Designing a minibinder against a bacterial DUF488 domain-containing protein

The target, a DUF488 domain-containing protein, had this sequence: MLLYTAGYEGVDIEAFVQGLREAGVDQIIDVRQYPISRKRGFSKTAFSEKLAEAGIAYRHIRELGCPKPIREQYKLDGDWPRYEKDFLRYIKSQEAALNQVVDQSRATYSCLICFEADATFCHRRLVAEASQKIQPRLTIDHLSIRKEPAAAL

The starting binder had this sequence: NKFRREVRERLEVIRAWQERYMRYKQNNEEYEPQQYEDPTEEEVEAERKAGPAEKAAYRRKRLREIEEEIRNAKRNLRKWIREKRAEERRRHQ

Structure prediction before any mutation:
């Protein structure tokens, strides 16, 4: 059982969708609490349409997004340990939403999506890990989708 | 140990934010705000259609915001370290 995660920071919509196809992703699970983006193609409706053109299903699970008060506190202090602790406390009450991720990962090659390129300091990693606690056979693959590779090949 | 891990994690966030700042500043990429604020679709559309001068002003504003975020994170880390060290001294007195 595979669960992918990906972020669209630094990648345009065309390259992002291409990267999802190359990885064999069948479905996006959007874990943004508020799925509106200043980046072209990444607001919910436009993004869903682009994914559909590529044969990729789209599902938004708002309950797995990071609540606004936690995001705002992080902007003020950059305190990842506090963010992680607060988000993990929040996600404990979202077991039904986590079960949706597990169920979808059994049926399709699903990918969690949010903004950050690096999953390390992003709630999507915590969602993936919480899903893995429910289903220990789940393997997490944090995709690195790039507009074009750095010359450091 | 937990203290070292938490210091390291906070330093790594600061480093990541500094790298993001340099990428946007040096590569002339549009600033992509973190998901702190929830813009309306109308605001997003207006920003997308803005002329070059307005986009440049927006980019400068966002770079200043990242600078402030980095300063705040550094201040928070120094405060957190001071508080943890003061707690440790009290336990030994």
């Amino acid at each position: 059982m595979l669960l992918y995660t990906a972020g669209y920071e630094g990648v345009d919509i065309e390259a992002f969708v291409q990267g999802l196809r190359e990885a064999g992703v069948d479905q996006i699970i959007d874990v943004r609490q508020y799925p509106i983006s200043r980046k072209r193609g990444f607001s919910k409706t436009a993004f869903s349409e682009k994914l559909a053109e590529a044969g990729i299903a789209y599902r938004h699970i708002r309950e797995l997004g990071c609540p606004k008060p936690i995001r705002e506190q992080y902007k003020l202090d950059g305190d990842w340990p506090r963010y992680e602790k607060d988000f993990l406390r929040y996600i404990k009450s979202q077991e039904a939403a986590l079960n949706q991720v597990v169920d979808q990962s059994r049926a399709t090659y699903s990918c969690l999506i949010c903004f950050e390129a690096d999953a390390t300091f992003c709630h999507r990693r915590l969602v993936a890990e919480a899903s893995q606690k429910i289903q220990p056979r789940l393997t997490i693959d944090h995709l690195s989708i790039r507009k074009e590779p750095a010359a450091a090949l | 140990n937990k203290f070292r891990r938490e210091v390291r994690e906070r330093l790594e966030v600061i480093r990541a934010w500094q790298e993001r700042y340099m990428r946007y500043k040096q590569n002339n990429e549009e600033y992509e705000p973190q998901q702190y604020e929830d813009p309306t679709e109308e605001e997003v559309e207006a920003e997308r259609k803005a002329g070059p001068a307005e986009k440049a002003a927006y980019r400068r504003k966002r770079l200043r915001e990242i600078e402030e975020e980095i300063r705040n994170a550094k201040r928070n880390l120094r405060k957190w370290i001071r508080e943890k060290r003061a707690e440790e001294r009290r336990r030994h007195q």

All structures and binding effects described here are computed estimates that await experimental confirmation.

Trial 1 put alanine in place of the binder's Arg10, tyrosine in place of Glu12 and tryptophan in place of Glu41. The binder ended up with much worse predicted binding. Tyr12 gained a hydrogen bond to target Asp118, but the binder shifted, and Ala10 gave up arginine's salt bridge to target Asp79 and its packing against Pro81. The starting design remained the running best.

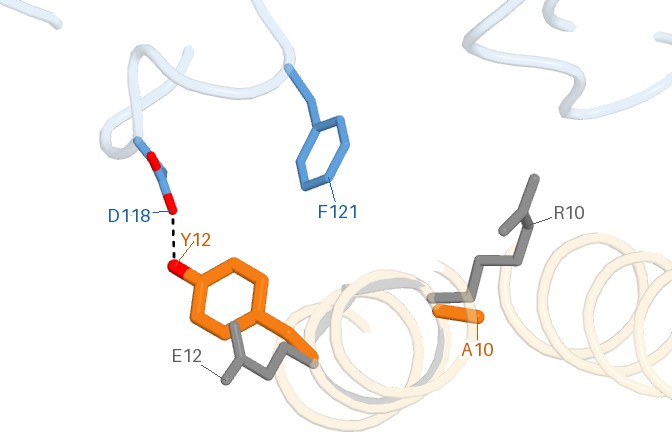
Tyr12 and Ala10 are shown with target Asp118 and Phe121, with old side chains gray, new ones orange and target residues blue. Here and below, any dashes link polar atoms that lie close in one sampled model; the description keeps to bonds found in a majority of the models.

Under trial 2, with leucine in place of Glu32 and glutamate in place of Val44, the modelled interface became far weaker. Binder Glu32, in a loop, had rested against target Phe115, and Val44 against target Ser37 and Arg38. The variant could not be placed reliably, leaving the cause unclear.

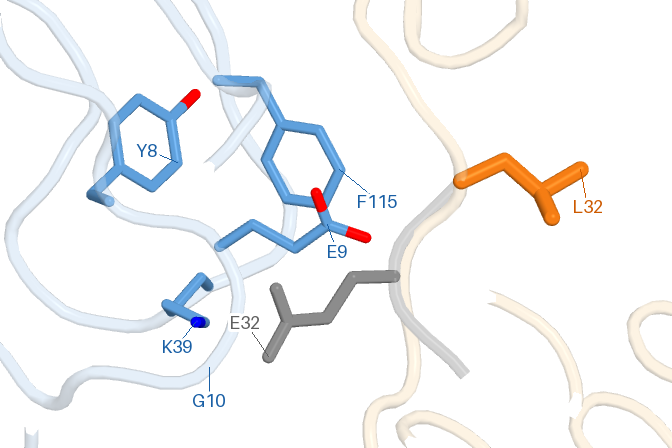
Leucine in place of Glu32 is shown with target Glu9, Lys39 and Phe115.

The trial 3 variant, with aspartate in place of Glu9 and arginine in place of both Glu32 and Glu41, probably bound far worse. These binder glutamates had touched target Pro81, Phe115 and Ile36, respectively. Again, no dependable binding geometry emerged.

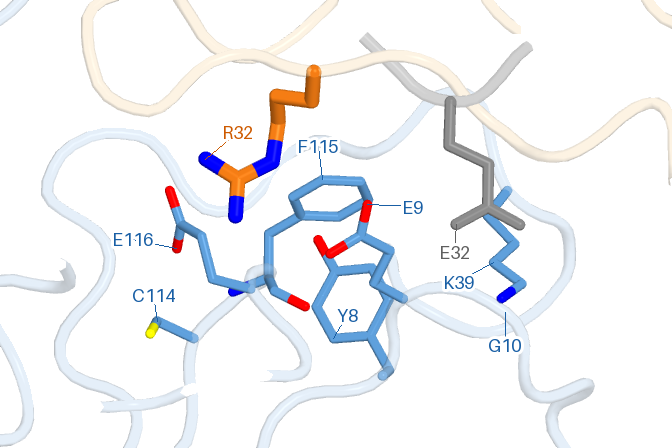
Arginine in place of Glu32 is overlaid on the earlier complex, with target Lys39, Phe115 and Glu116.

In trial 4, with aspartate in place of Glu9 and valine in place of Tyr58, predicted binding deteriorated sharply. Aspartate, one carbon shorter, only grazed target Pro81, and Val58 lost tyrosine's hydrogen bond to target Arg38.

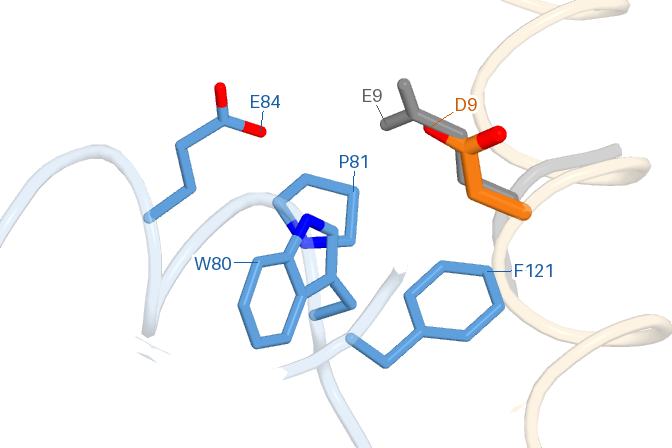
Aspartate in place of Glu9 is shown with target Trp80, Pro81 and Phe121.

As for trial 5, with methionine in place of Glu9 and phenylalanine in place of Asn72, the binder ended up binding worse in the model. Met9 escaped the like charge of target Glu84 and lay against Pro81 and Phe121, while Phe72 met target Leu76 and Asp77. Losses elsewhere, including binder Trp17 against target Tyr74, may have outweighed these gains.

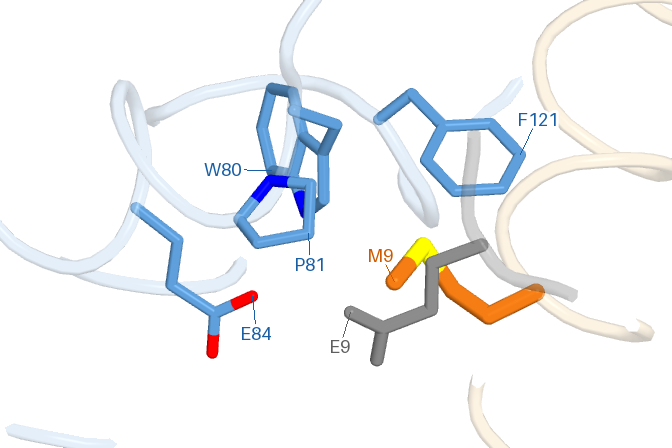
Methionine in place of Glu9 is shown with target Pro81, Glu84 and Phe121.

Trial 6 put lysine in place of Glu30, glutamate in place of Gln34 and phenylalanine in place of Glu69. The predicted interface became stronger, and this design became the running best. Binder Glu69, on the third helix, had touched target Lys75; Phe69 spread across Tyr74, Lys75 and Gly78, plausibly because a flat ring buries more surface. Binder Glu34 settled against target Phe115, while Lys30 made no lasting contact. All three were carried forward, their individual contributions unresolved.

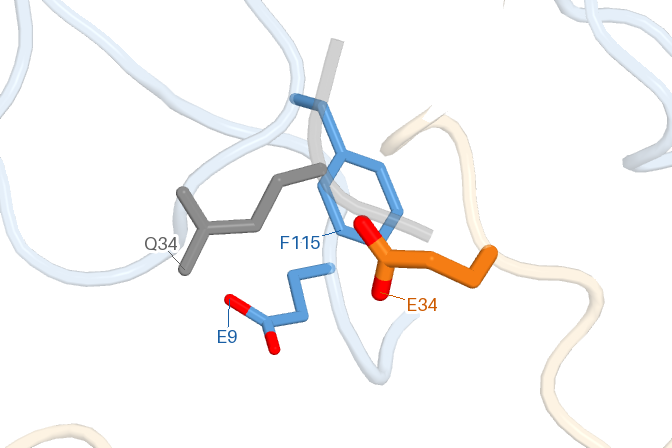
Glutamate in place of Gln34 is shown with target Glu9 and Phe115.

The trial 7 variant, with histidine in place of Glu12, glutamine in place of Arg20 and glutamate in place of Gln35, probably bound far worse than the running best. His12 stayed against target Phe121, and Glu35 gained a salt bridge to target Arg38. However, the binder moved, and neutral Gln20 could not keep arginine's salt bridge to target Glu9.

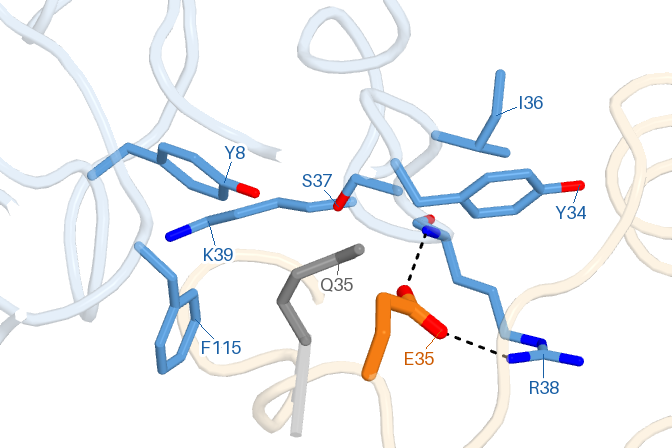
Glutamate in place of Gln35 is shown with target Ser37 and Arg38.

In trial 8, with serine in place of Val13, histidine in place of Asp38 and arginine in place of Glu43, predicted binding held steady. Ser13 kept valine's contacts with target Trp80 and Phe121 and hydrogen-bonded to Tyr74. Binder His38 exchanged a salt bridge with target Arg71 for a hydrogen bond, and Arg43 stayed clear of the target. None was retained.

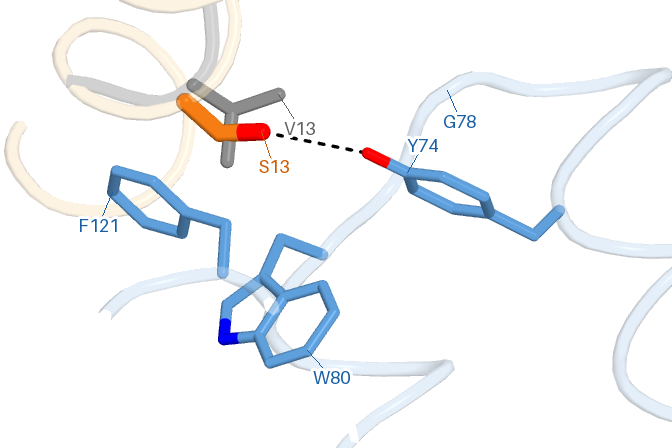
Serine in place of Val13 is shown with target Tyr74, Trp80 and Phe121.

With trial 9's glutamate in place of Lys30, proline in place of Gln35 and phenylalanine in place of Tyr58, the binder ended up with about the same predicted binding. Position 30 remained out of contact, Pro35 lost a hydrogen bond to the backbone of target Ile36, and Phe58 let go of target Arg38. These contacts seemed dispensable, although a new salt bridge from binder Glu37 to Arg38 may have compensated. The running best stood.

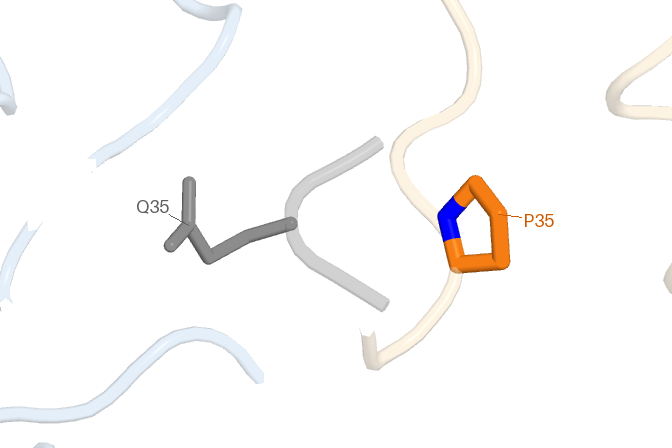
Proline in place of Gln35 is shown, with no target residue near enough to draw.

Under trial 10, with methionine in place of Gln35 and alanine in place of Phe69, the modelled interface became much weaker. Met35 lost its hold on the target, Ala69 only skimmed the surface around target Lys75 and Gly78, and the binder shifted. Since proline had been tolerated at position 35, the missing ring was the likelier cause.

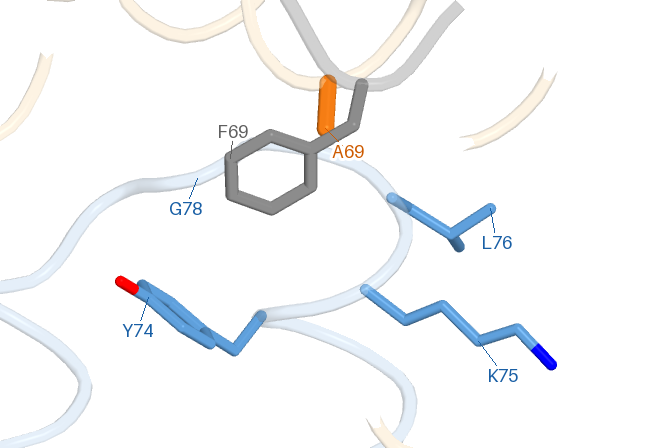
Alanine in place of Phe69 is shown with target Tyr74, Lys75 and Gly78.

The trial 11 variant, with aspartate in place of Tyr58 and lysine in place of Asn76, probably bound far worse. Asp58 lost contact with target Arg38, as the tolerated Phe58 had. Lys76 moved asparagine's hydrogen bond from the backbone of target Asp77 to that of Leu76, and nearby binder Asn72 and Ala73 lost their packing. These changes did not clearly explain so large a drop.

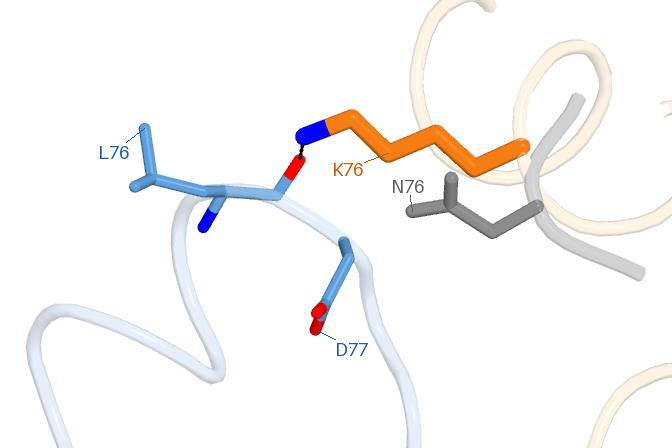
Lysine in place of Asn76 is shown with target Leu76 and Asp77.

In trial 12, with tryptophan in place of Val13, glutamate in place of Tyr36 and glutamine in place of Glu43, predicted binding deteriorated greatly. Bulky Trp13 touched target Tyr74 instead of Trp80, and binder Arg10 lost its salt bridge. Glu36 abandoned target Lys75 and sat near the like charge of target Glu116, while Gln43 made no stable contact. Crowding and repulsion may both have contributed.

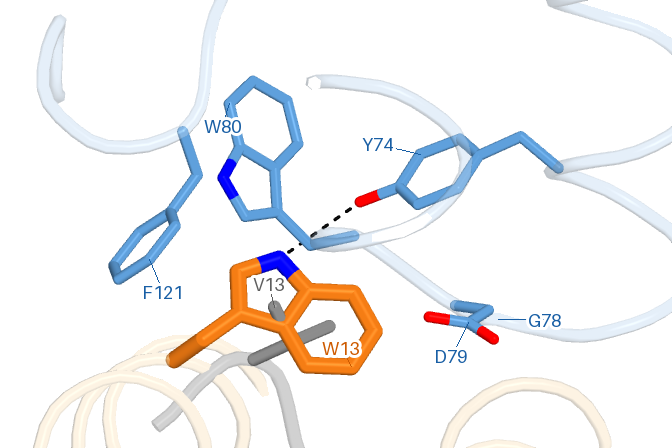
Tryptophan in place of Val13 is shown with target Tyr74, Trp80 and Phe121.

As for trial 13, with histidine in place of Arg23, leucine in place of Lys30 and aspartate in place of Pro33, the binder ended up with predicted binding much as before. His23 lost a salt bridge to target Glu9, and Leu30 remained unengaged. Asp33 took over from binder Glu34 against target Phe115, though close to negatively charged Glu116. None was carried forward.

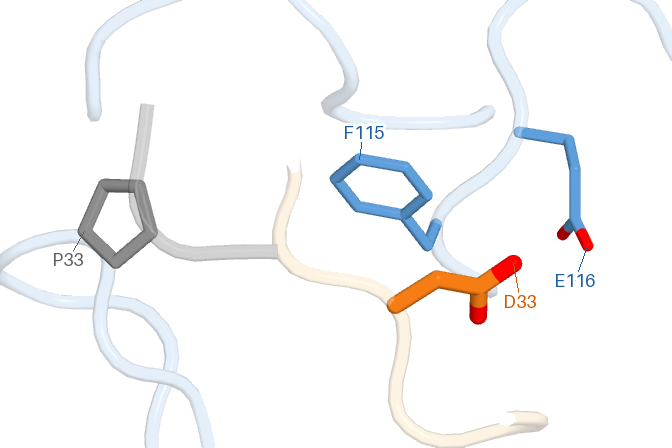
Aspartate in place of Pro33 is shown with target Phe115 and Glu116.

Under trial 14, with aspartate in place of Glu9, alanine in place of Glu12 and leucine in place of Ala73, the computed interface became far weaker. Leu73 kept alanine's contact with target Gly78, but Asp9 left target Pro81, and both it and Ala12 only brushed target Phe121. The shortened side chains probably left this nonpolar surface poorly covered.

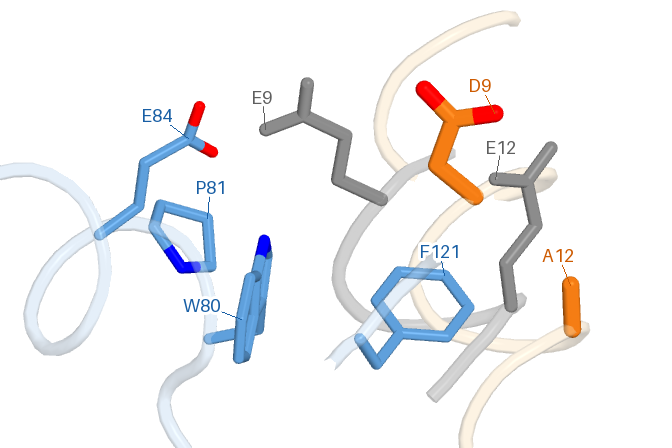
Aspartate in place of Glu9 and alanine in place of Glu12 are shown with target Pro81 and Phe121.

The trial 15 variant, with lysine in place of Arg10, aspartate in place of Glu32 and leucine in place of Ala73, probably bound far worse. In the running best, Arg10 paired with target Asp79, and Glu32 paired with target Lys39 and hydrogen-bonded to the backbone of Gly10. The charges were conserved, so side-chain shape may have mattered, but the variant's placement was too uncertain to tell.

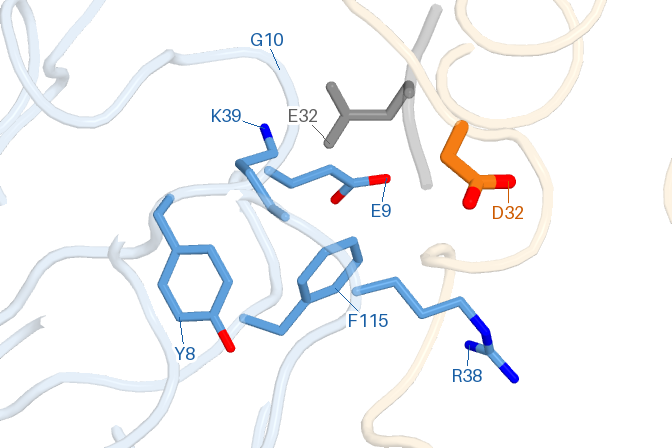
Aspartate in place of Glu32 is shown with target Gly10, Lys39 and Phe115.

In trial 16, with arginine in place of Ala16 and leucine in place of Tyr36, predicted binding improved. Alanine had scarcely reached target Phe121; Arg16 lay against it and formed a salt bridge with target Asp118. Arginine's long chain and charged tip plausibly suited an aromatic ring beside an acid. Leu36 replaced tyrosine's packing on target Lys75 with a backbone hydrogen bond. Both were kept, and neither could be credited alone.

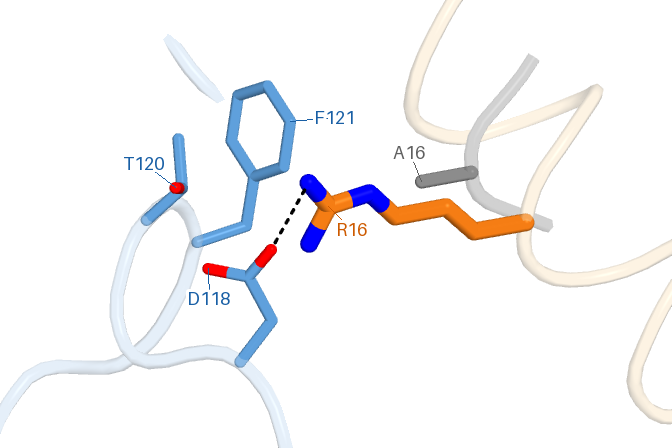
Arginine in place of Ala16 is shown with target Asp118, Thr120 and Phe121.

This design, carrying Arg16, Lys30, Glu34, Leu36 and Phe69, was the best overall and was predicted to bind far better than the start: NKFRREVRERLEVIRRWQERYMRYKQNNEKYEPEQLEDPTEEEVEAERKAGPAEKAAYRRKRLREIEEFIRNAKRNLRKWIREKRAEERRRHQ

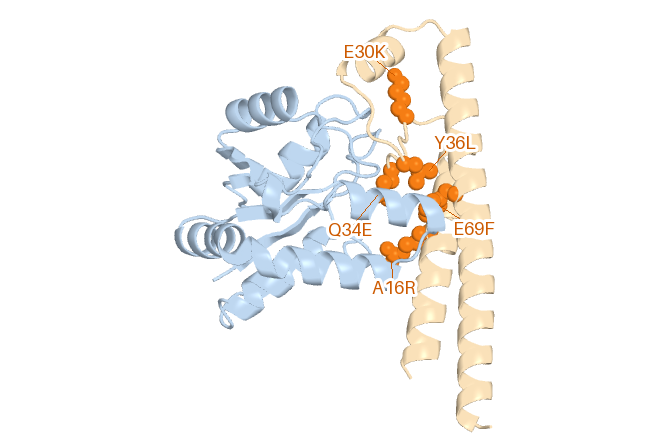
The final complex is shown with the target pale blue, the binder pale orange and the substituted side chains as orange spheres.

The predictions favored a first helix that covered target Pro81 and Phe121, with glutamate at binder positions 9 and 12 and a small residue at 13. Arginines at binder positions 10, 16 and 20 matched target Asp79, Asp118 and Glu9. In the binder's loop, they favored keeping Glu32, with Glu34 against target Phe115, leucine at 36 and a polar partner for target Arg71 at 38. On the third helix they favored an aromatic ring at 69, over target Tyr74, Lys75 and Gly78, while position 30 tolerated varied side chains.

Changes to avoid, although each was tested only alongside others, included shortening binder residue 9 or 69, replacing Arg10 or Glu32, adding bulk at 13 or 73, and placing an acid at 36.